# Nanobody variants against ribosomal protein L22e

The target was L22e from Basidiomycota, a protein of the large ribosomal subunit.

Target sequence: MVRSSPPTHVPLASPKITSSKTAPAHKFYVDASVPVNDSVFDLAAFEKFLHDRIKVDGKPGQLGDVVSVQKEGAKIVLTSSIPFSKRYLKYLTKKHLKKNSFENFLRVVATSKDTYSLKYFKVDQDEAEDEELA

Starting nanobody (VHH) sequence: QLQLVESGGGLVQAGGSMRLSCAASGSNSNYRMGWHRQAPGKQRELVAAIIGDKTYYDDSVKGRFTISRDNTKNTVYLQMNSLKVEDTAVYYCARLGGDGGGPGLYWGQGTQVTVSS

Folding the sequences together gives this model.
């Protein structure tokens, strides 16, 4: 009699997760690798800006245990145990870019469900080159 | 291969003016360009940049420096006015990297700017 491992799928008996009491932590990224690698963007200053400006219960800079902002390489990693929208992160990111005179130079692009990336504005010639290289 | 050649540096008294030039040998290389500088013992820092018709300036040079481009000559300029001793550095022309595709960041060899008091 040959015994093999059971299939990796498990019968699903788990209860439905509700967002009000058992919701998983929200986790978002801002990938600044392009401008950081060009010595254009100060990731540490951006991390501090987020820490100082994110509001919890209407109060900025008091993240407590519920929101964490950390650097990971050339990315910001934001985690939250309370409701936190990806759009709010985009808003704060754009505000930082404007404060540092980057609003016409760097754009905030959604590159995945949980990630924004900082990219330079495209010009017509970049679009043609990107197509040729692809 | 993209090559960037800076020129126009030298010695100038504080309060003076100087124009740096950066000639690019590759096609389309002058549309996303920056000027960085590096003082002795310091990190290289972005001073000014141009993408298409849009420009950026570091706060330390805003109002004093102007970046411009001449597409017919594949050349980018940095006009530096009201120079200060703190502006003393090697100035590098750079092609700023894309989103990870293609060639990435390129540097010139640099041109020395020395501002004497």
């Amino acid at each position: 009699m040959v015994r093999s491992s059971p299939p990796t799928h498990v019968p699903l008996a788990s209860p439905k997760i509700t967002s009000s009491k058992t919701a998983p932590a929200h986790k978002f990224y801002v990938d600044a690798s392009v401008p950081v690698n060009d010595s254009v963007f100060d990731l540490a200053a951006f991390e501090k800006f987020l820490h100082d400006r994110i509001k919890v219960d209407g109060k900025p800079g008091q993240l407590g245990d519920v929101v964490s902002v950390q650097k990971e390489g050339a990315k910001i990693v934001l985690t939250s145990s309370i409701p936190f929208s990806k759009r709010y992160l985009k808003y704060l990111t754009k505000k930082h870019l404007k404060k540092n005179s980057f609003e016409n130079f760097l754009r905030v692009v959604a590159t995945s469900k949980d990630t924004y990336s900082l990219k330079y504005f495209k010009v017509d010639q970049d679009e043609a080159e990107d197509e040729e290289l692809a | 291969q993209l090559q960037l050649v800076e020129s126009g540096g030298g010695l100038v008294q504080a309060g003076g003016s100087m124009r740096l030039s950066c000639a690019a040998s590759g096609s389309n290389s002058n549309y996303r360009m920056g000027w960085h500088r590096q003082a002795p013992g310091k990190q290289r820092e972005l001073v000014a940049a141009i993408i298409g018709d849009k420009t950026y300036y570091d706060d330390s040079v805003k109002g004093r420096f102007t970046i411009s481009r001449d597409n017919t000559k594949n050349t980018v300029y940095l006009q530096m006015n009201s120079l200060k001793v703190e502006d003393t550095a090697v100035y590098y022309c750079a092609r700023l990297g894309g989103d990870g595709g293609g060639p990435g960041l390129y540097w010139g060899q640099g041109t020395q700017v020395t501002v004497s008091s």

The site combined two stretches of the target. One supplied helical V34, N37 and D38, followed by loop residues S39 and V40. The other, running from N100 to D126, contributed mostly loop residues, including the aromatic F102, F105 and F121, along with Y120 on a strand.

Numbering is sequential along each chain and follows no antibody scheme. All structures and binding outcomes described here were predicted by a model, and none was measured. The starting nanobody served as the first working design, and each variant was compared with the working design of the time.

## 1. Y56V and L105K

Binder Y56, in CDR2, lay against target S101, F102 and F105, while L105 in CDR3 touched target D38. Replacing both was predicted to weaken binding greatly. The nanobody could no longer be placed reliably. Valine may be too short to cover the aromatic patch, although the lysine could share the blame.

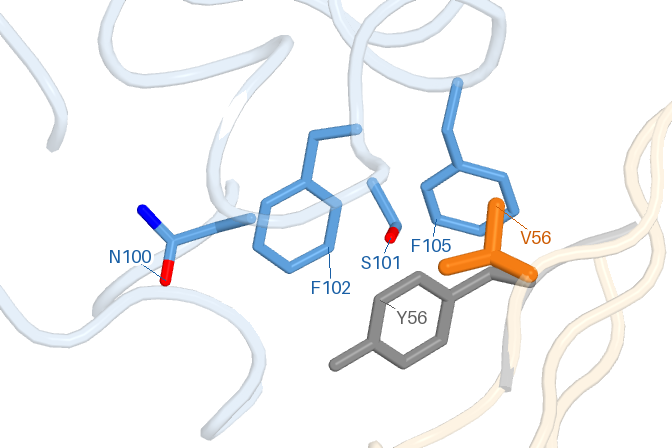
Y56V laid onto the earlier pose, with the old side chain gray, the new one orange, and target N100, S101, F102 and F105 blue. These views use one predicted model apiece and draw its polar contacts as dashes; a bond that most other predictions lack is treated as absent in the text.

## 2. N28L and I51M

In CDR1, N28 hydrogen-bonded to target Q125, and in CDR2, I51 rested on target F105 and Y120. Predicted affinity was about the same, and the mutations were not kept. L28 had no lasting contact, while M51 reached target F105, F121 and V123. Binder Y31 lost target Q125, and binder R32 lost its salt bridge to target D126. The methionine's new packing may have offset these losses.

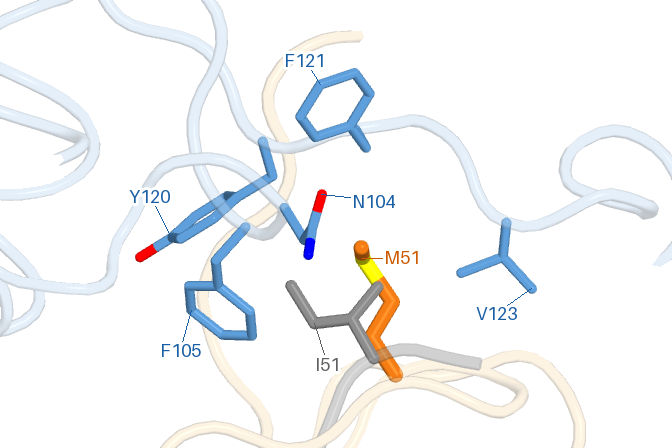
I51M beside target N104, F105, Y120, F121 and V123.

## 3. I51K and Y56F

These CDR2 residues shared target F105, with I51 also meeting target Y120 and Y56 meeting target S101 and F102. The variant had much lower predicted affinity, and its modelled complex was too uncertain to interpret. Placing a lysine charge against aromatic rings was a plausible cost, but loss of the tyrosine hydroxyl was not tested separately.

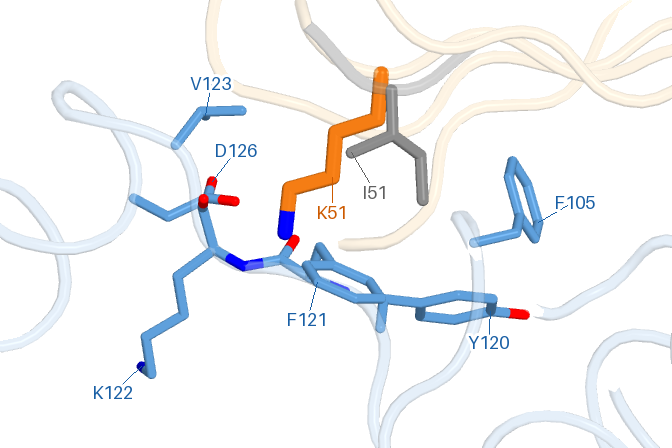
I51K laid onto the earlier pose, with target F105, Y120, F121, K122, V123 and D126.

## 4. Y31H and R32L

CDR1 residue Y31 touched target V123 and Q125. Its neighbour R32 lay on target Y120, hydrogen-bonded to the F121 backbone and paired with D126. Together the mutations were predicted to weaken binding. No dependable arrangement emerged, so the cause could have been the smaller ring, the loss of arginine's polar contacts, or both.

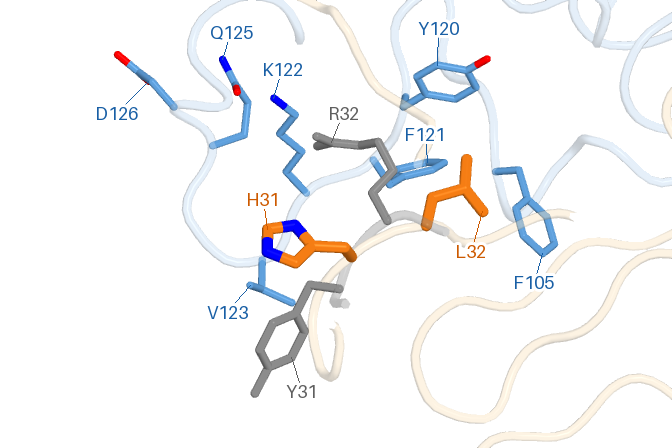
Y31H and R32L with target F105, Y120, F121, K122, V123, Q125 and D126.

## 5. R32N and G100V

This variant replaced binder R32, the partner of target Y120, F121 and D126, along with CDR3 residue G100, which had no consistent contact. Predicted affinity was lower, and the binding geometry was unresolved. Asparagine may have lacked the reach of arginine, or valine may have restricted a loop shape that glycine allowed.

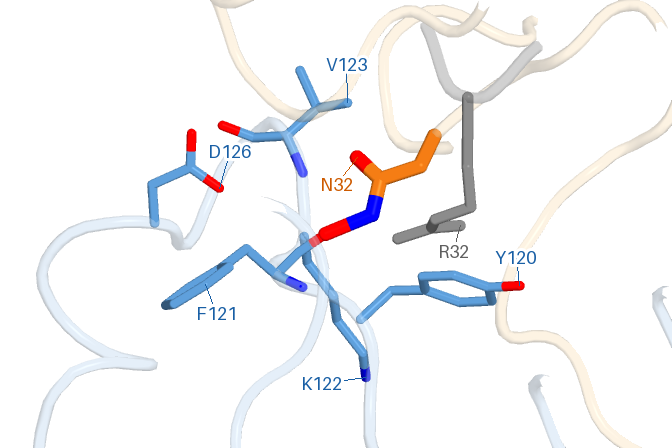
R32N with target Y120, F121, K122, V123 and D126.

## 6. R95L

R95, at the start of CDR3, made no sustained contact with the target. Leucine there was predicted to weaken binding and left the nanobody's placement uncertain. The contacts did not explain this, though the arginine may have supported the shape of CDR3.

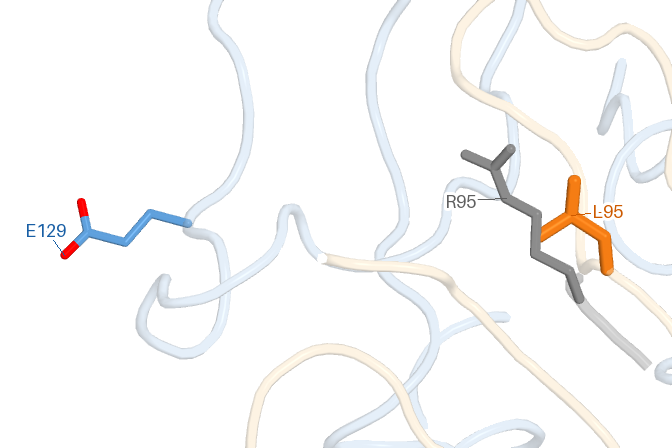
R95L shown with target E129.

## 7. N28I and I51N

Binder N28 had its hydrogen bond to target Q125, and I51 sat against target F105 and Y120. The pair was predicted to strengthen binding, and this variant became the working design.

N51 still touched target F105 and added a hydrogen bond to the F121 backbone, while I28 had no regular partner. As in variant 2, binder Y31 lost target Q125 and binder R32 lost the D126 salt bridge. That resemblance suggested the new backbone bond as the source of the gain, although neither mutation was tested alone.

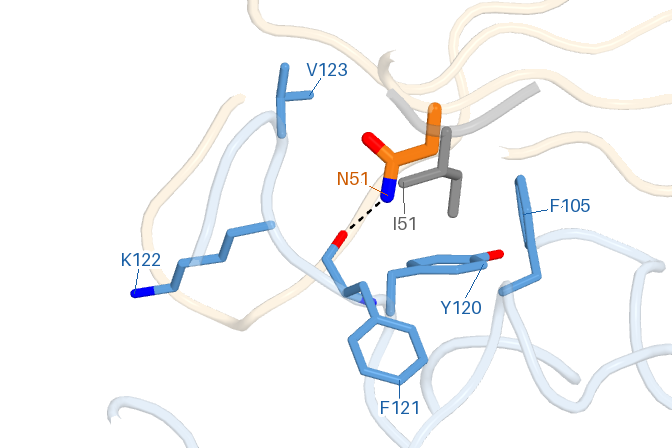
I51N beside target F105, Y120, F121, K122 and V123.

## 8. N51D

Binder N51 touched target F105 and bonded to the F121 backbone. With aspartate in its place, predicted affinity was lower. D51 only grazed those residues, and binder K54 left target N104, although framework H36 gained a bond to the target S39 backbone. Aspartate has nearly the shape of asparagine, so the likely costs were its charge and its lack of a hydrogen-bond donor.

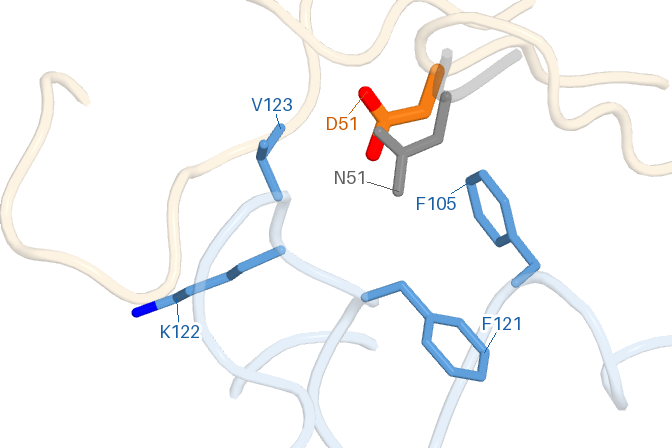
N51D beside target F105, F121, K122 and V123.

## 9. N51D and D99E

Here the replacement of N51, which engaged target F105 and F121, was joined by one at CDR3 residue D99, which lightly brushed target K119, Y120 and K122. Predicted affinity fell sharply, and the model settled on no clear complex. Because the drop exceeded that of N51D alone, the longer glutamate probably added a penalty in this setting.

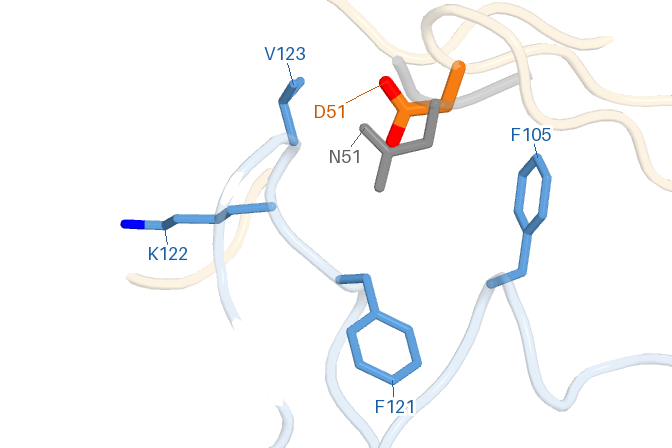
N51D in the double mutant, with target F105, F121, K122 and V123.

## 10. G97A

G97 in CDR3 hydrogen-bonded through its backbone to target D38. Adding a methyl group was predicted to strengthen binding greatly, and the mutation joined the working design.

A97 kept that bond and also met target Y120. Binder D99 gained packing and a hydrogen bond to the backbone at target V123. Binder H36 moved its bond from the backbone of target D38 to that of S39, and binder K54 lost target N104. The methyl probably filled a small gap beside the tyrosine, and alanine's less flexible backbone may have steadied CDR3.

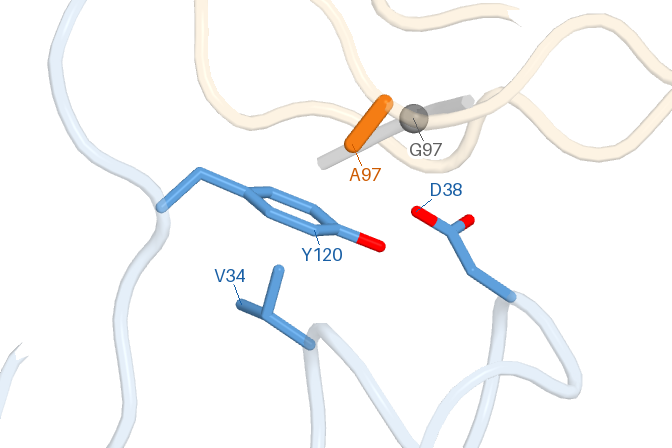
G97A with target V34, D38 and Y120.

## 11. A49V

A49 in CDR2 sat against target F105. Valine lowered predicted affinity. It touched the same residue, so the contacts gave no clear explanation, but a branched side chain may have crowded a space that suited a methyl group.

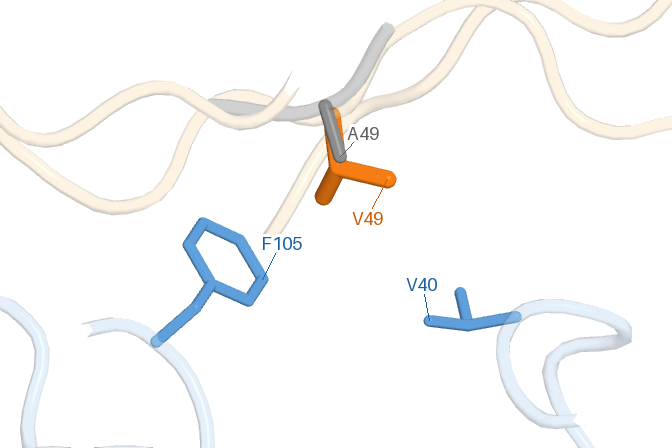
A49V beside target V40 and F105.

## 12. R32I and L105V

Binder R32 now lay against target Y120 and V123 and bonded to the F121 backbone, while binder L105 touched target D38. The mutations left predicted affinity essentially unchanged and were not carried forward.

In a shifted pose, I32 met target F105 and Y120, and V105 stayed on target D38. Binder H36 and N51 gained bonds to the backbones of target D38 and N104, while binder K62 and D99 lost theirs to target S101 and V123. The exchanges apparently balanced, suggesting that arginine was replaceable in this background.

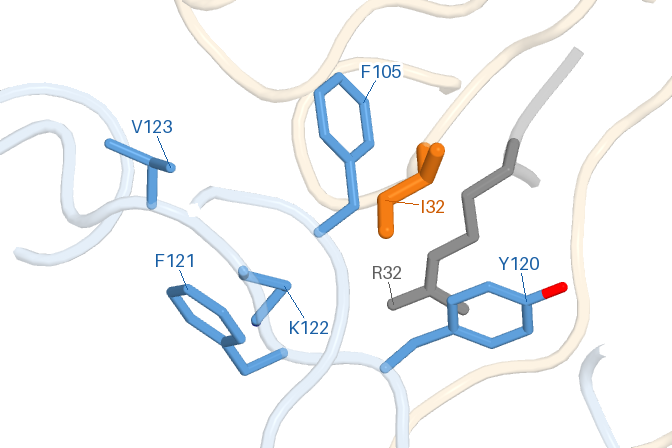
R32I with target F105, Y120, F121, K122 and V123.

## 13. N51L and K54H

In CDR2, N51 touched target F105 and bonded to the F121 backbone, while K54 lay along target F121 and bonded to the Q125 backbone. Predicted affinity was far lower after the double change. The nanobody shifted, with L51 retaining only target F105 and H54 skimming target N104. Binder D99 also lost its hold on target K122 and V123. Removing the CDR2 bonds to the target backbone probably loosened the grip on this loop, though the share of each mutation was unknown.

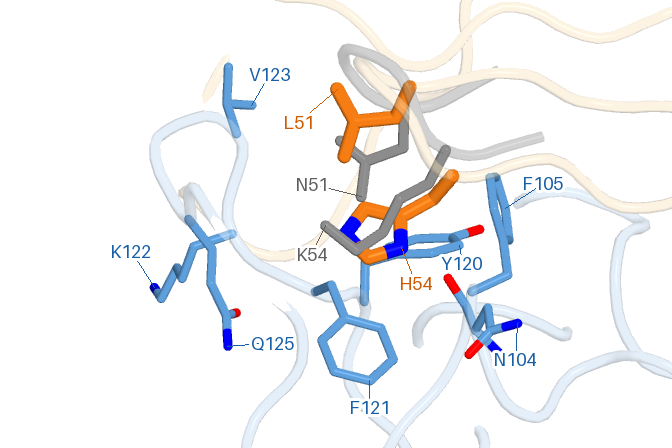
N51L and K54H with target N104, F105, Y120, F121, K122, V123 and Q125.

## 14. A97T

Binder A97 touched target Y120 and used its backbone to bond to target D38. Threonine made little difference to predicted affinity, so alanine stayed. T97 kept the backbone bond, added a side-chain bond to D38 and met target V34 in place of Y120. Binder D99 lost its contacts with target V123, which may have cancelled the gains.

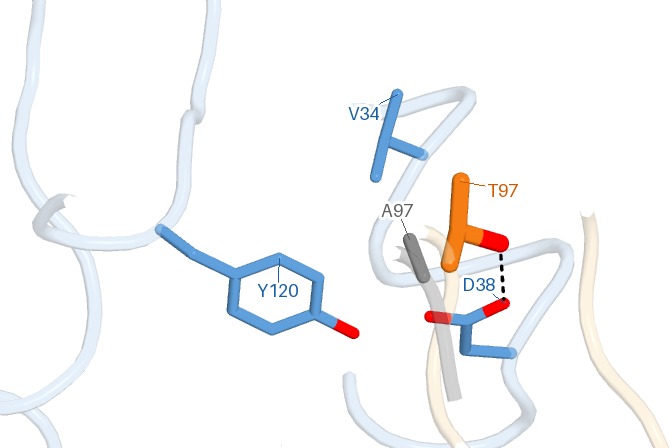
A97T with target V34, D38 and Y120.

## 15. Y56S

Binder Y56 still covered target S101, F102 and F105. Serine was predicted to weaken binding severely, and no trustworthy pose remained. This single mutation, consistent with variant 1, suggested that the patch needed the broad surface of a ring.

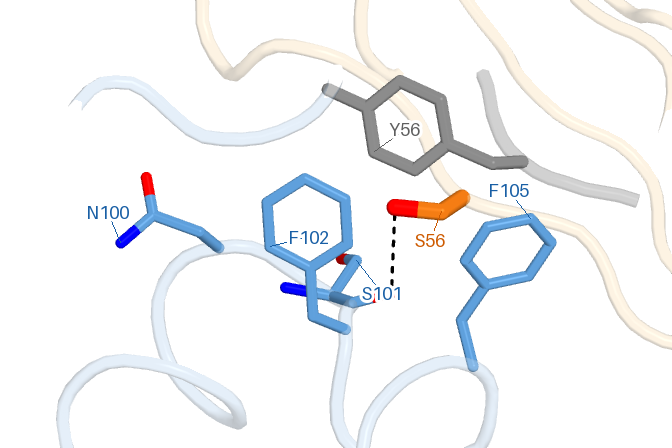
Y56S with target N100, S101, F102 and F105.

## The best design and what the target favored

The best design was variant 10, carrying N28I, I51N and G97A. Its predicted affinity was far higher than that of the start, and its interface was modelled with confidence.

Final sequence: QLQLVESGGGLVQAGGSMRLSCAASGSISNYRMGWHRQAPGKQRELVAAINGDKTYYDDSVKGRFTISRDNTKNTVYLQMNSLKVEDTAVYYCARLAGDGGGPGLYWGQGTQVTVSS

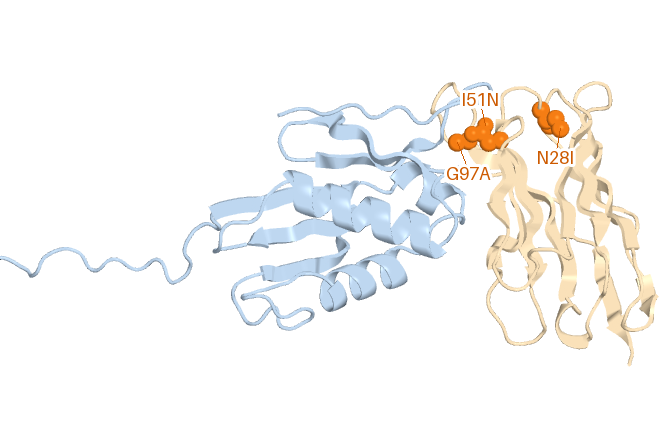
The final complex, with the target pale blue, the binder pale orange and the side chains that differ from the start as orange spheres.

The predictions favored a binder that surrounded target F105 with a tyrosine at 56, a small alanine at 49 and a neutral asparagine at 51 that also bonded to the target backbone. In CDR3 they favored alanine or threonine over glycine at 97, beside target D38. Binder R32, K54 and D99 held the target backbone from F121 to Q125, although isoleucine at 32 was tolerated alongside L105V. Binder N28's bond to target Q125 appeared dispensable.

On the same predictions, the binder changes to avoid were a small residue at 56, valine at 49, leucine at 95 and aspartate at 51. Lysine or leucine at 51 and glutamate at 99 also looked unfavorable, though each was seen only alongside another mutation.